Designing a minibinder against Methanocaldococcus jannaschii dCTP deaminase

The binder covers a patch made of a short helical stretch, neighboring strands and several loops, where exposed phenylalanines lie among polar and charged side chains. This surface belongs to the dUMP-forming dCTP deaminase of Methanocaldococcus jannaschii. All structures and binding effects here are computed, not measured.

Target sequence: MILSDKDIIDYVTSKRIIIKPFNKDFVGPCSYDVTLGDEFIIYDDEVYDLSKELNYKRIKIKNSILVCPLNYNLTEEKINYFKEKYNVDYVVEGGVLGTTNEYIELPNDISAQYQGRSSLGRVFLTSHQTAGWIDAGFKGKITLEIVAFDKPVILYKNQRIGQLIFSKLLSPADVGYSERKTSKYAYQKSVMPSLIHLDNHKKD

Starting binder, 83 residues: SEEEDERAYQELMQVVNRLRALVRRAQASDDPGDKEAFRQELAGILEAFRQIIKYAPEDHRQIDQAIYELLDLLWQFQRAMMR

Backbone model:
Amino acid sequence: MILSDKDIIDYVTSKRIIIKPFNKDFVGPCSYDVTLGDEFIIYDDEVYDLSKELNYKRIKIKNSILVCPLNYNLTEEKINYFKEKYNVDYVVEGGVLGTTNEYIELPNDISAQYQGRSSLGRVFLTSHQTAGWIDAGFKGKITLEIVAFDKPVILYKNQRIGQLIFSKLLSPADVGYSERKTSKYAYQKSVMPSLIHLDNHKKD
Amino acid sequence: SEEEDERAYQELMQVVNRLRALVRRAQASDDPGDKEAFRQELAGILEAFRQIIKYAPEDHRQIDQAIYELLDLLWQFQRAMMR
């Protein structure tokens, strides 16, 4: 069963769902709006060799980022033009990884789904590549896979970028408690393929 | 009106179905020479969608669902074109 606005507020108030920061004005009839953070990742390899650490750049914006569609043929001259004309901090082409500002924790009887805003869809911008499922017991910020399909789109930090839809499970999930090793392995694979081969694996 | 909203939804779904058919053809094609024609057809589909969405109501569940389906198909198209 999908949580209504009343259910979302009740679950957050009773601390059964954690949303930090929480803004009551972001509660829709059956959803919670989430906002775009200020950190992004762009991979910097010509070819991804999954046996090695990938090259990537971390970007932190002060205000805004301009995202060009795939195959835009972005040049340094176009980057400078966009930065000057539109006063954006960065210009990127193709896909970029971002996160929500909101950190969430779900109990074992609540799952969620991330969905981009339809208003951004009207200009052919997506913020996820897959169904956006968030497992019960999840803790963290939500990773966003941002792509423009038509024209360059300017995004601003802290803008509403998408929404969470929460679902009550028929029974609480057992996976997180009893599947500690499996969860760690799946978590490592979802972060980055190169993380599997990093010398810096945490032992704790 | 309700009738105008329903008409916009039906028109959007016709465009979504055009994109779905395009995706299937792109997935099935082994001829690299087809790709330019597919890109031109996509451009026409997106233009048709833009013309309808201008007058489609905001905060409308069915219209929003059509938008989400279109975006999913755009991802599928992109993957098919990268083969």

The binder meets the target with its second and third helices and the loop between them. Each variant is made from, and compared with, the best design so far, called the reference.

True or false: would Y68→L + W75→S boost affinity for the target? False; predicted affinity goes down. In the reference, these two aromatic residues of helix 3 both pack and form hydrogen bonds, Y68 bonding to target Q115 and the G116 backbone, W75 to target T126 and the H128 backbone. The variant cannot be placed reliably, so its contacts are unknown, but losing both rings may remove too much of the interface.

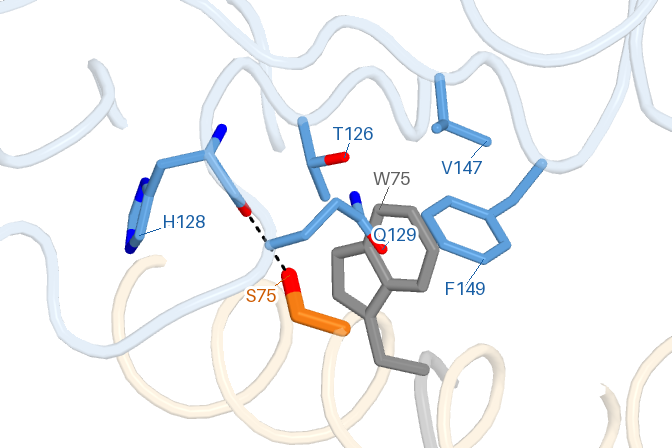
W75→S is shown with the old side chain in gray, the new one in orange, and target T126, H128, Q129, V147 and F149 in blue. Each close-up shows one of several predicted models, with close polar atoms joined by dashes; the discussion ignores those that don't recur across predictions.

How would you rate W75→S + Q78→M: helps, hurts, or neutral? Neutral, by prediction, so the reference stays. Serine gives up the tryptophan's broad packing but hydrogen-bonds to target Q129. One turn along helix 3, M78 lies against target Q129, V147 and F149, all previously touched by W75. Methionine may be covering for the missing ring.

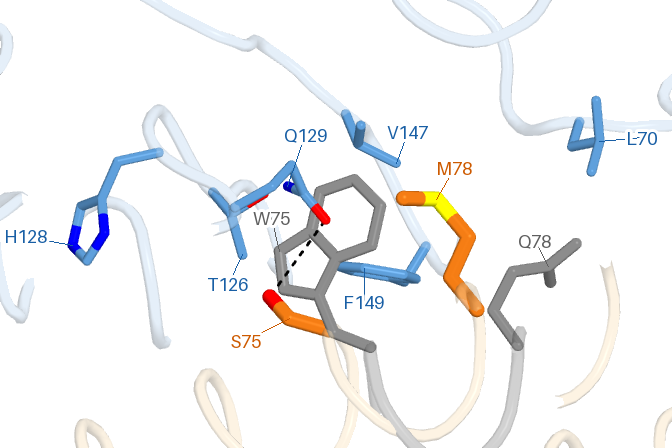
W75→S + Q78→M is shown with target L70, T126, H128, Q129, V147 and F149.

Can you predict which way F49→M + D64→S shifts affinity? Downward; affinity likely drops. The substitutions remove a helix 2 ring that rests on target F124 and a helix 3 carboxylate that hydrogen-bonds to target S118. No dependable binding arrangement emerges, and either loss could be responsible.

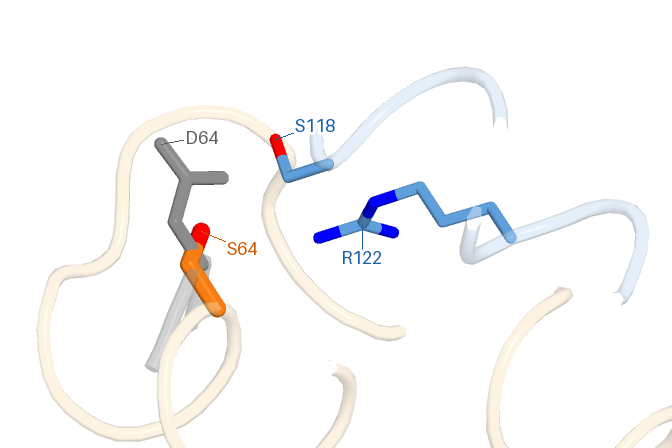
D64→S is shown with target S118 and R122.

Which tag fits I53→Q + L71→Y: better, worse, or tie? Worse, by a large predicted margin. I53 on helix 2 lies against target R122, while L71 on helix 3 fits against target G121, F124 and T126. The variant's placement is uncertain. Added polarity at 53 or added bulk at 71 could plausibly disturb this close packing.

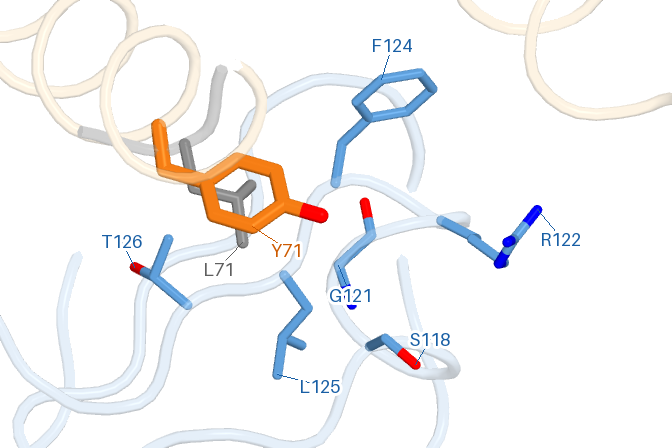
L71→Y is shown with target G121, R122, F124 and T126.

Is I67→Y + L70→H expected to keep, gain or lose binding? It is likely to lose a great deal. In the reference, helix 3 sets I67 against target G121 and R122, and its own L70 against target F124. Glycine lets a neighboring helix approach closely, so tyrosine may lack room, and histidine is a more polar partner for a phenyl ring. These remain inferences, as the variant has no trustworthy pose.

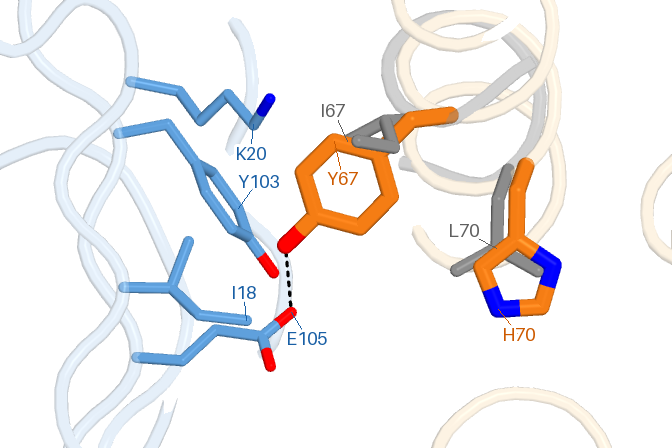
I67→Y + L70→H is shown with the reference binder overlaid on the variant's pose, beside target I18, K20, Y103 and E105.

Which direction does binding move with L46→K + Q78→F? Upward in the prediction, making this the new reference. On helix 2, K46 keeps the leucine's contact with target F124 and adds a salt bridge to target D150 and a hydrogen bond to the target's F149 backbone. Lysine suits such a border, offering a hydrocarbon stem and a charged tip. F78 meets target L70 and F149 as glutamine did, but with a hydrophobic ring. Either substitution, or both, may supply the gain.

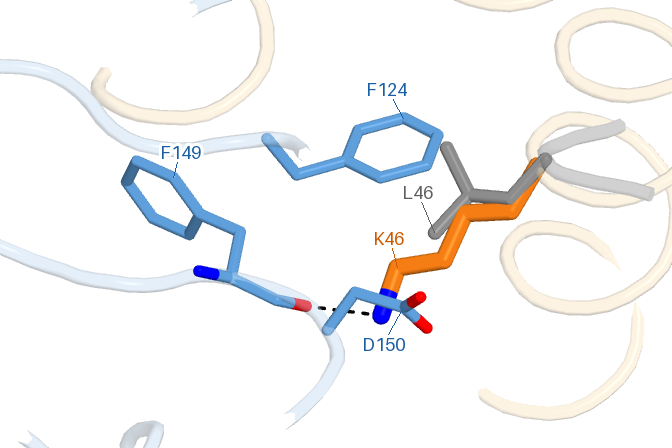
L46→K is shown with target F124, F149 and D150.

True or false: would F49→Y + F78→Q raise affinity? False; computed affinity stays about level, and neither substitution is kept. Y49 preserves the packing against target R122 and F124 and adds a hydrogen bond to the target's G121 backbone. Q78 still touches target L70 but loses target F149. A gain and a loss may cancel, or both may be small.

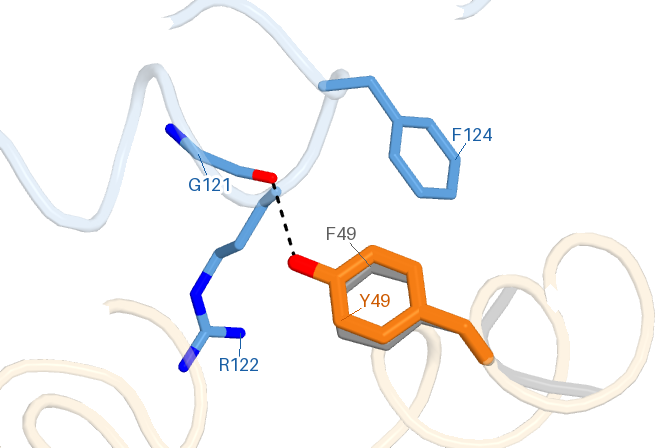
F49→Y is shown with target G121, R122 and F124.

Does F49→D + D64→S help, hurt, or make no difference? It hurts predicted binding badly. The binder loses the ring lying against target R122 and F124 and the carboxylate bonded to target S118, and finds no convincing position. The drop exceeds that of F49→M + D64→S, suggesting that a charge suits this hydrophobic spot especially poorly, although the references differ.

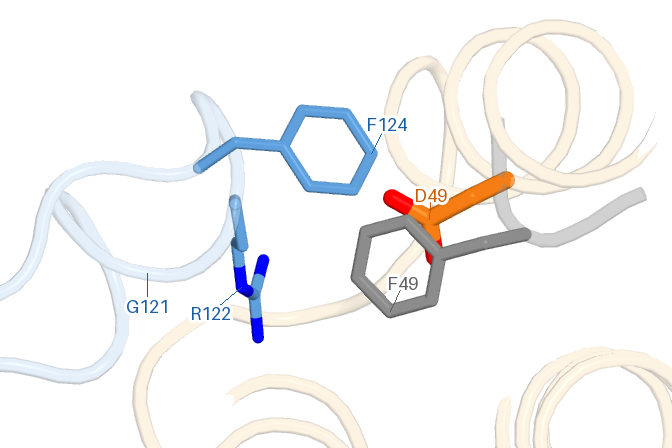
F49→D is shown with target G121, R122 and F124.

Which way would you predict I53→D + F78→Q shifts affinity? Downward; affinity likely falls. D53 gains a salt bridge to target R122, while Q78 again loses target F149, and binder L70 parts from target F124. The new charge pair may not repay the cost of stripping water from aspartate, though the change at 78 could also contribute.

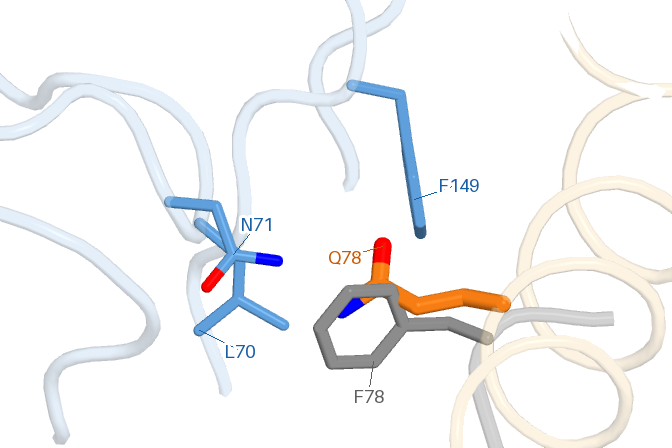
F78→Q is shown with target L70, N71 and F149.

Would you tag I52→V + E58→Y as better, worse, or a tie? Slightly better by prediction, and it becomes the reference. Position 52 on helix 2 makes no lasting target contact with either side chain. In the binder's loop, E58 only grazes target R122, whereas Y58 packs against it. Aromatic rings often pair well with arginine, which offers a possible explanation, but an indirect effect of V52 cannot be excluded.

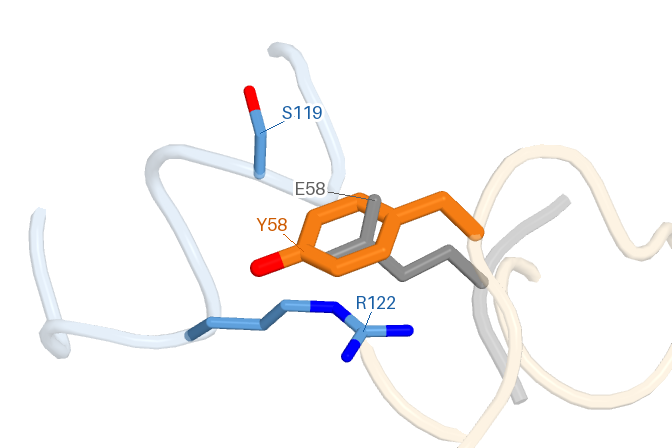
E58→Y is shown with target S119 and R122.

Should we expect D64→F + Y68→Q to keep, gain or lose binding? It is likely to lose binding. F64 touches target Q115 and S118 but cannot reproduce the aspartate's hydrogen bond. Q68 merely brushes target G116, giving up the tyrosine's packing and its bonds to the target's G116 backbone and Q163. Binder L71 also loses target G121 and T126, suggesting that helix 3 sits less snugly.

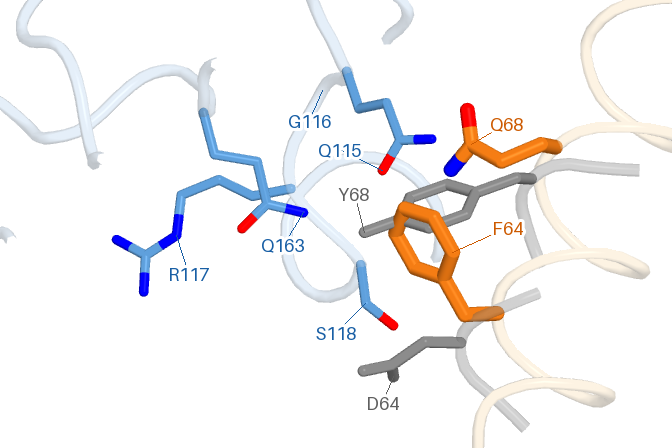
D64→F + Y68→Q is shown with target Q115, G116, S118 and Q163.

Where does binding move with Y68→H? Upward, as modelled, and H68 joins the reference. Histidine keeps the packing against target Q115 and S118 and the hydrogen bond to the target's G116 backbone, while the bond to target Q163 disappears. The gain belongs to this single substitution, yet the contacts do not explain it. Perhaps the smaller ring fits this polar patch more easily.

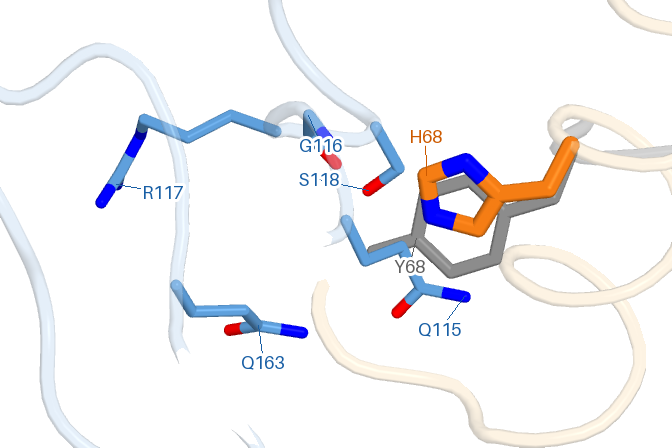
Y68→H is shown with target Q115, G116, S118 and Q163.

True or false: would I53→V + H68→L boost affinity? False; predicted affinity is about the same, and the reference stands. V53 keeps a branched hydrophobic group against target R122, and its backbone hydrogen-bonds to that residue. L68 loses the bond to target G116 and only skims the patch. The change at 53 might offset a small cost at 68.

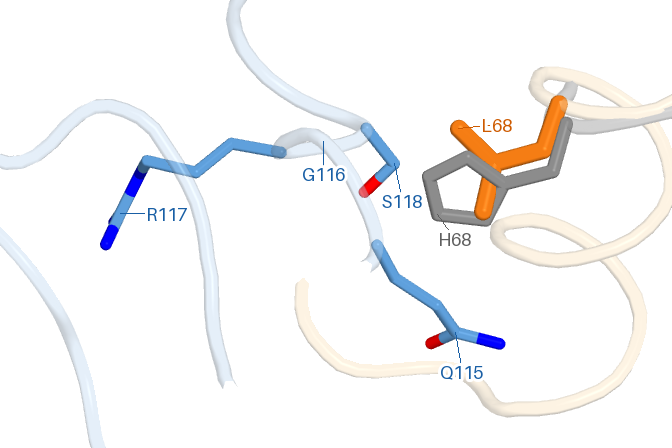
H68→L is shown with target Q115, G116, R117 and S118.

How does A26→V + H68→L rate: helpful, harmful, or neutral? Neutral in the prediction, so neither is carried forward. Position 26 on helix 1 has no stable target contact before or after. L68 retains only the packing against target Q115. Elsewhere, binder R79 gains contact with target H201 and a salt bridge to target D204, though whether these compensate is unclear.

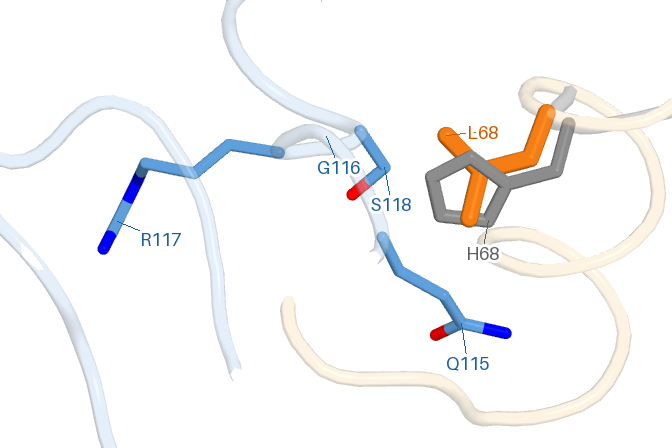
H68→L is shown in this variant beside target Q115, G116, R117 and S118.

What shift in affinity would you predict for L71→V + R79→Q? Downward; affinity likely drops. The shorter V71 still reaches target T126 but no longer target G121, and binder W75 loses target F149 and its bond to target H128. Position 79 on helix 3 has no persistent target contact in either design. Looser packing at 71 is the likelier cause, though it is not tested alone.

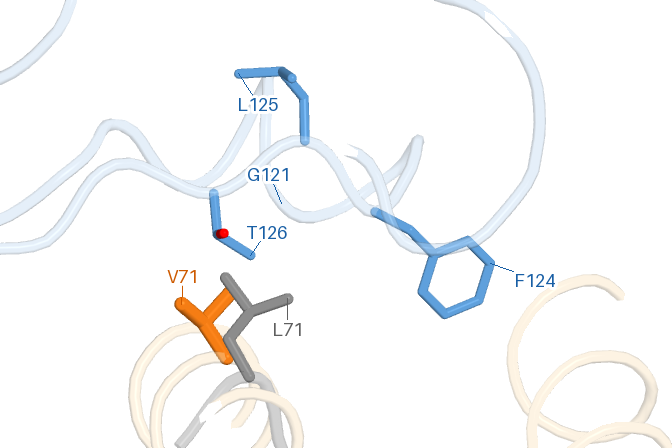
L71→V is shown with target G121, F124, L125 and T126.

Better, worse, or tie: which describes R50→K + H68→R? Worse, by prediction. On helix 2, K50 keeps the salt bridge to target D150 and touches target F124, but comes near the like charge of target K151. R68 keeps target Q115 and the G116 backbone bond while losing target S118. Charge repulsion or the longer, more flexible side chain at 68 could account for the decline.

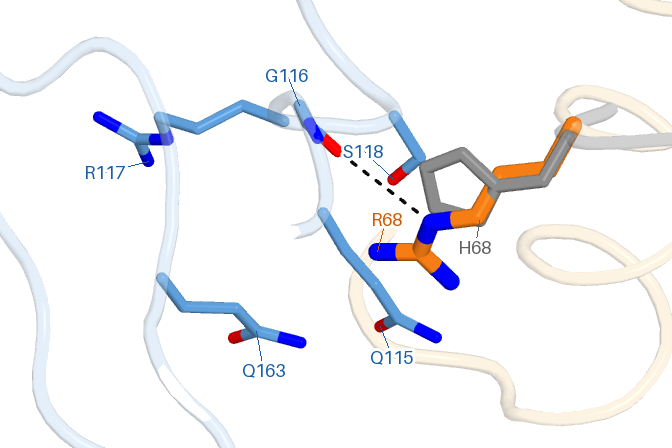
H68→R is shown with target Q115, G116, R117, S118 and Q163.

Is H68→L alone expected to keep, gain or lose binding? It is likely to lose a little, so H68 stays. Leucine packs against target Q115 and S118, but its side chain cannot hydrogen-bond to the target's G116 backbone. That bond appears to be worth only a modest amount, consistent with the two ties that include this substitution.

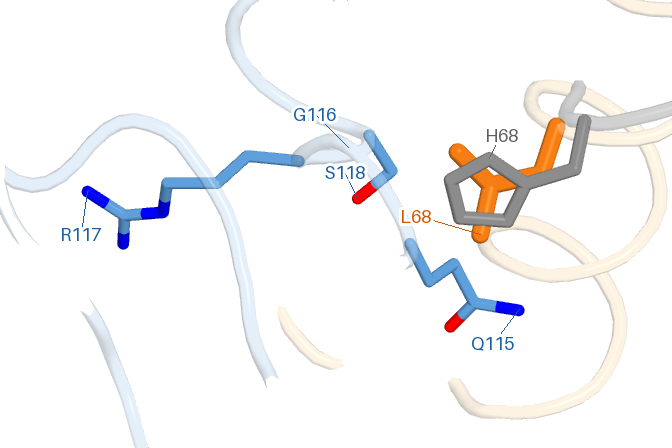
H68→L alone is shown with target Q115, G116, R117 and S118.

The best design overall carries L46→K + I52→V + E58→Y + Y68→H + Q78→F. It is predicted to bind far better than the starting design, with moderate confidence in the modelled interface.

Final sequence: SEEEDERAYQELMQVVNRLRALVRRAQASDDPGDKEAFRQELAGIKEAFRQVIKYAPYDHRQIDQAIHELLDLLWQFFRAMMR

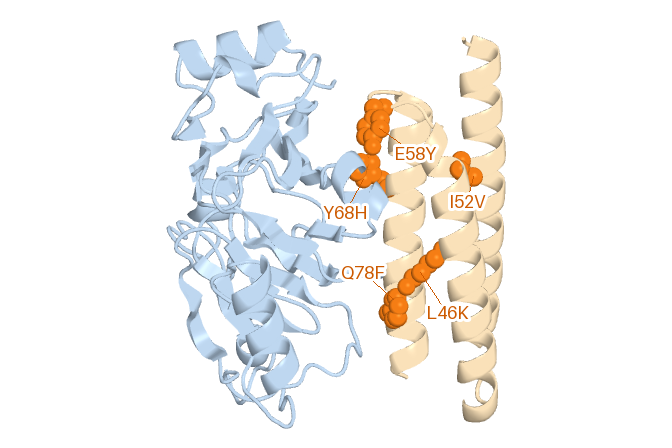
The whole final complex is shown with the target in pale blue, the binder in pale orange, and side chains that differ from the start as orange spheres.

Against this target, the predictions favor a closely fitted hydrophobic center, with binder F49, I53, I67, L70, L71 and L74 covering target G121, R122, F124, T126 and F149. Tyrosine at binder position 49 and valine at 53 appear tolerable. Next to this center, binder W75 and F78 cover the area around target F149, although serine at 75 is tolerated when paired with methionine at 78.

Around the rim, the favored arrangement has binder K46 and R50 pairing with target D150, an aromatic residue at 58 against target R122, and D64 hydrogen-bonding to target S118. A compact polar ring at binder position 68 has the most direct support, since histidine there is the only improvement made by a single substitution.

The predictions discourage aspartate at binder positions 49 and 53, bulkier or more polar residues at 67 and 70, resizing L71, and giving up D64. Each of these warnings comes from paired substitutions, so none is firm alone. Together they favor preserving the central packing and seeking new contacts at its edges.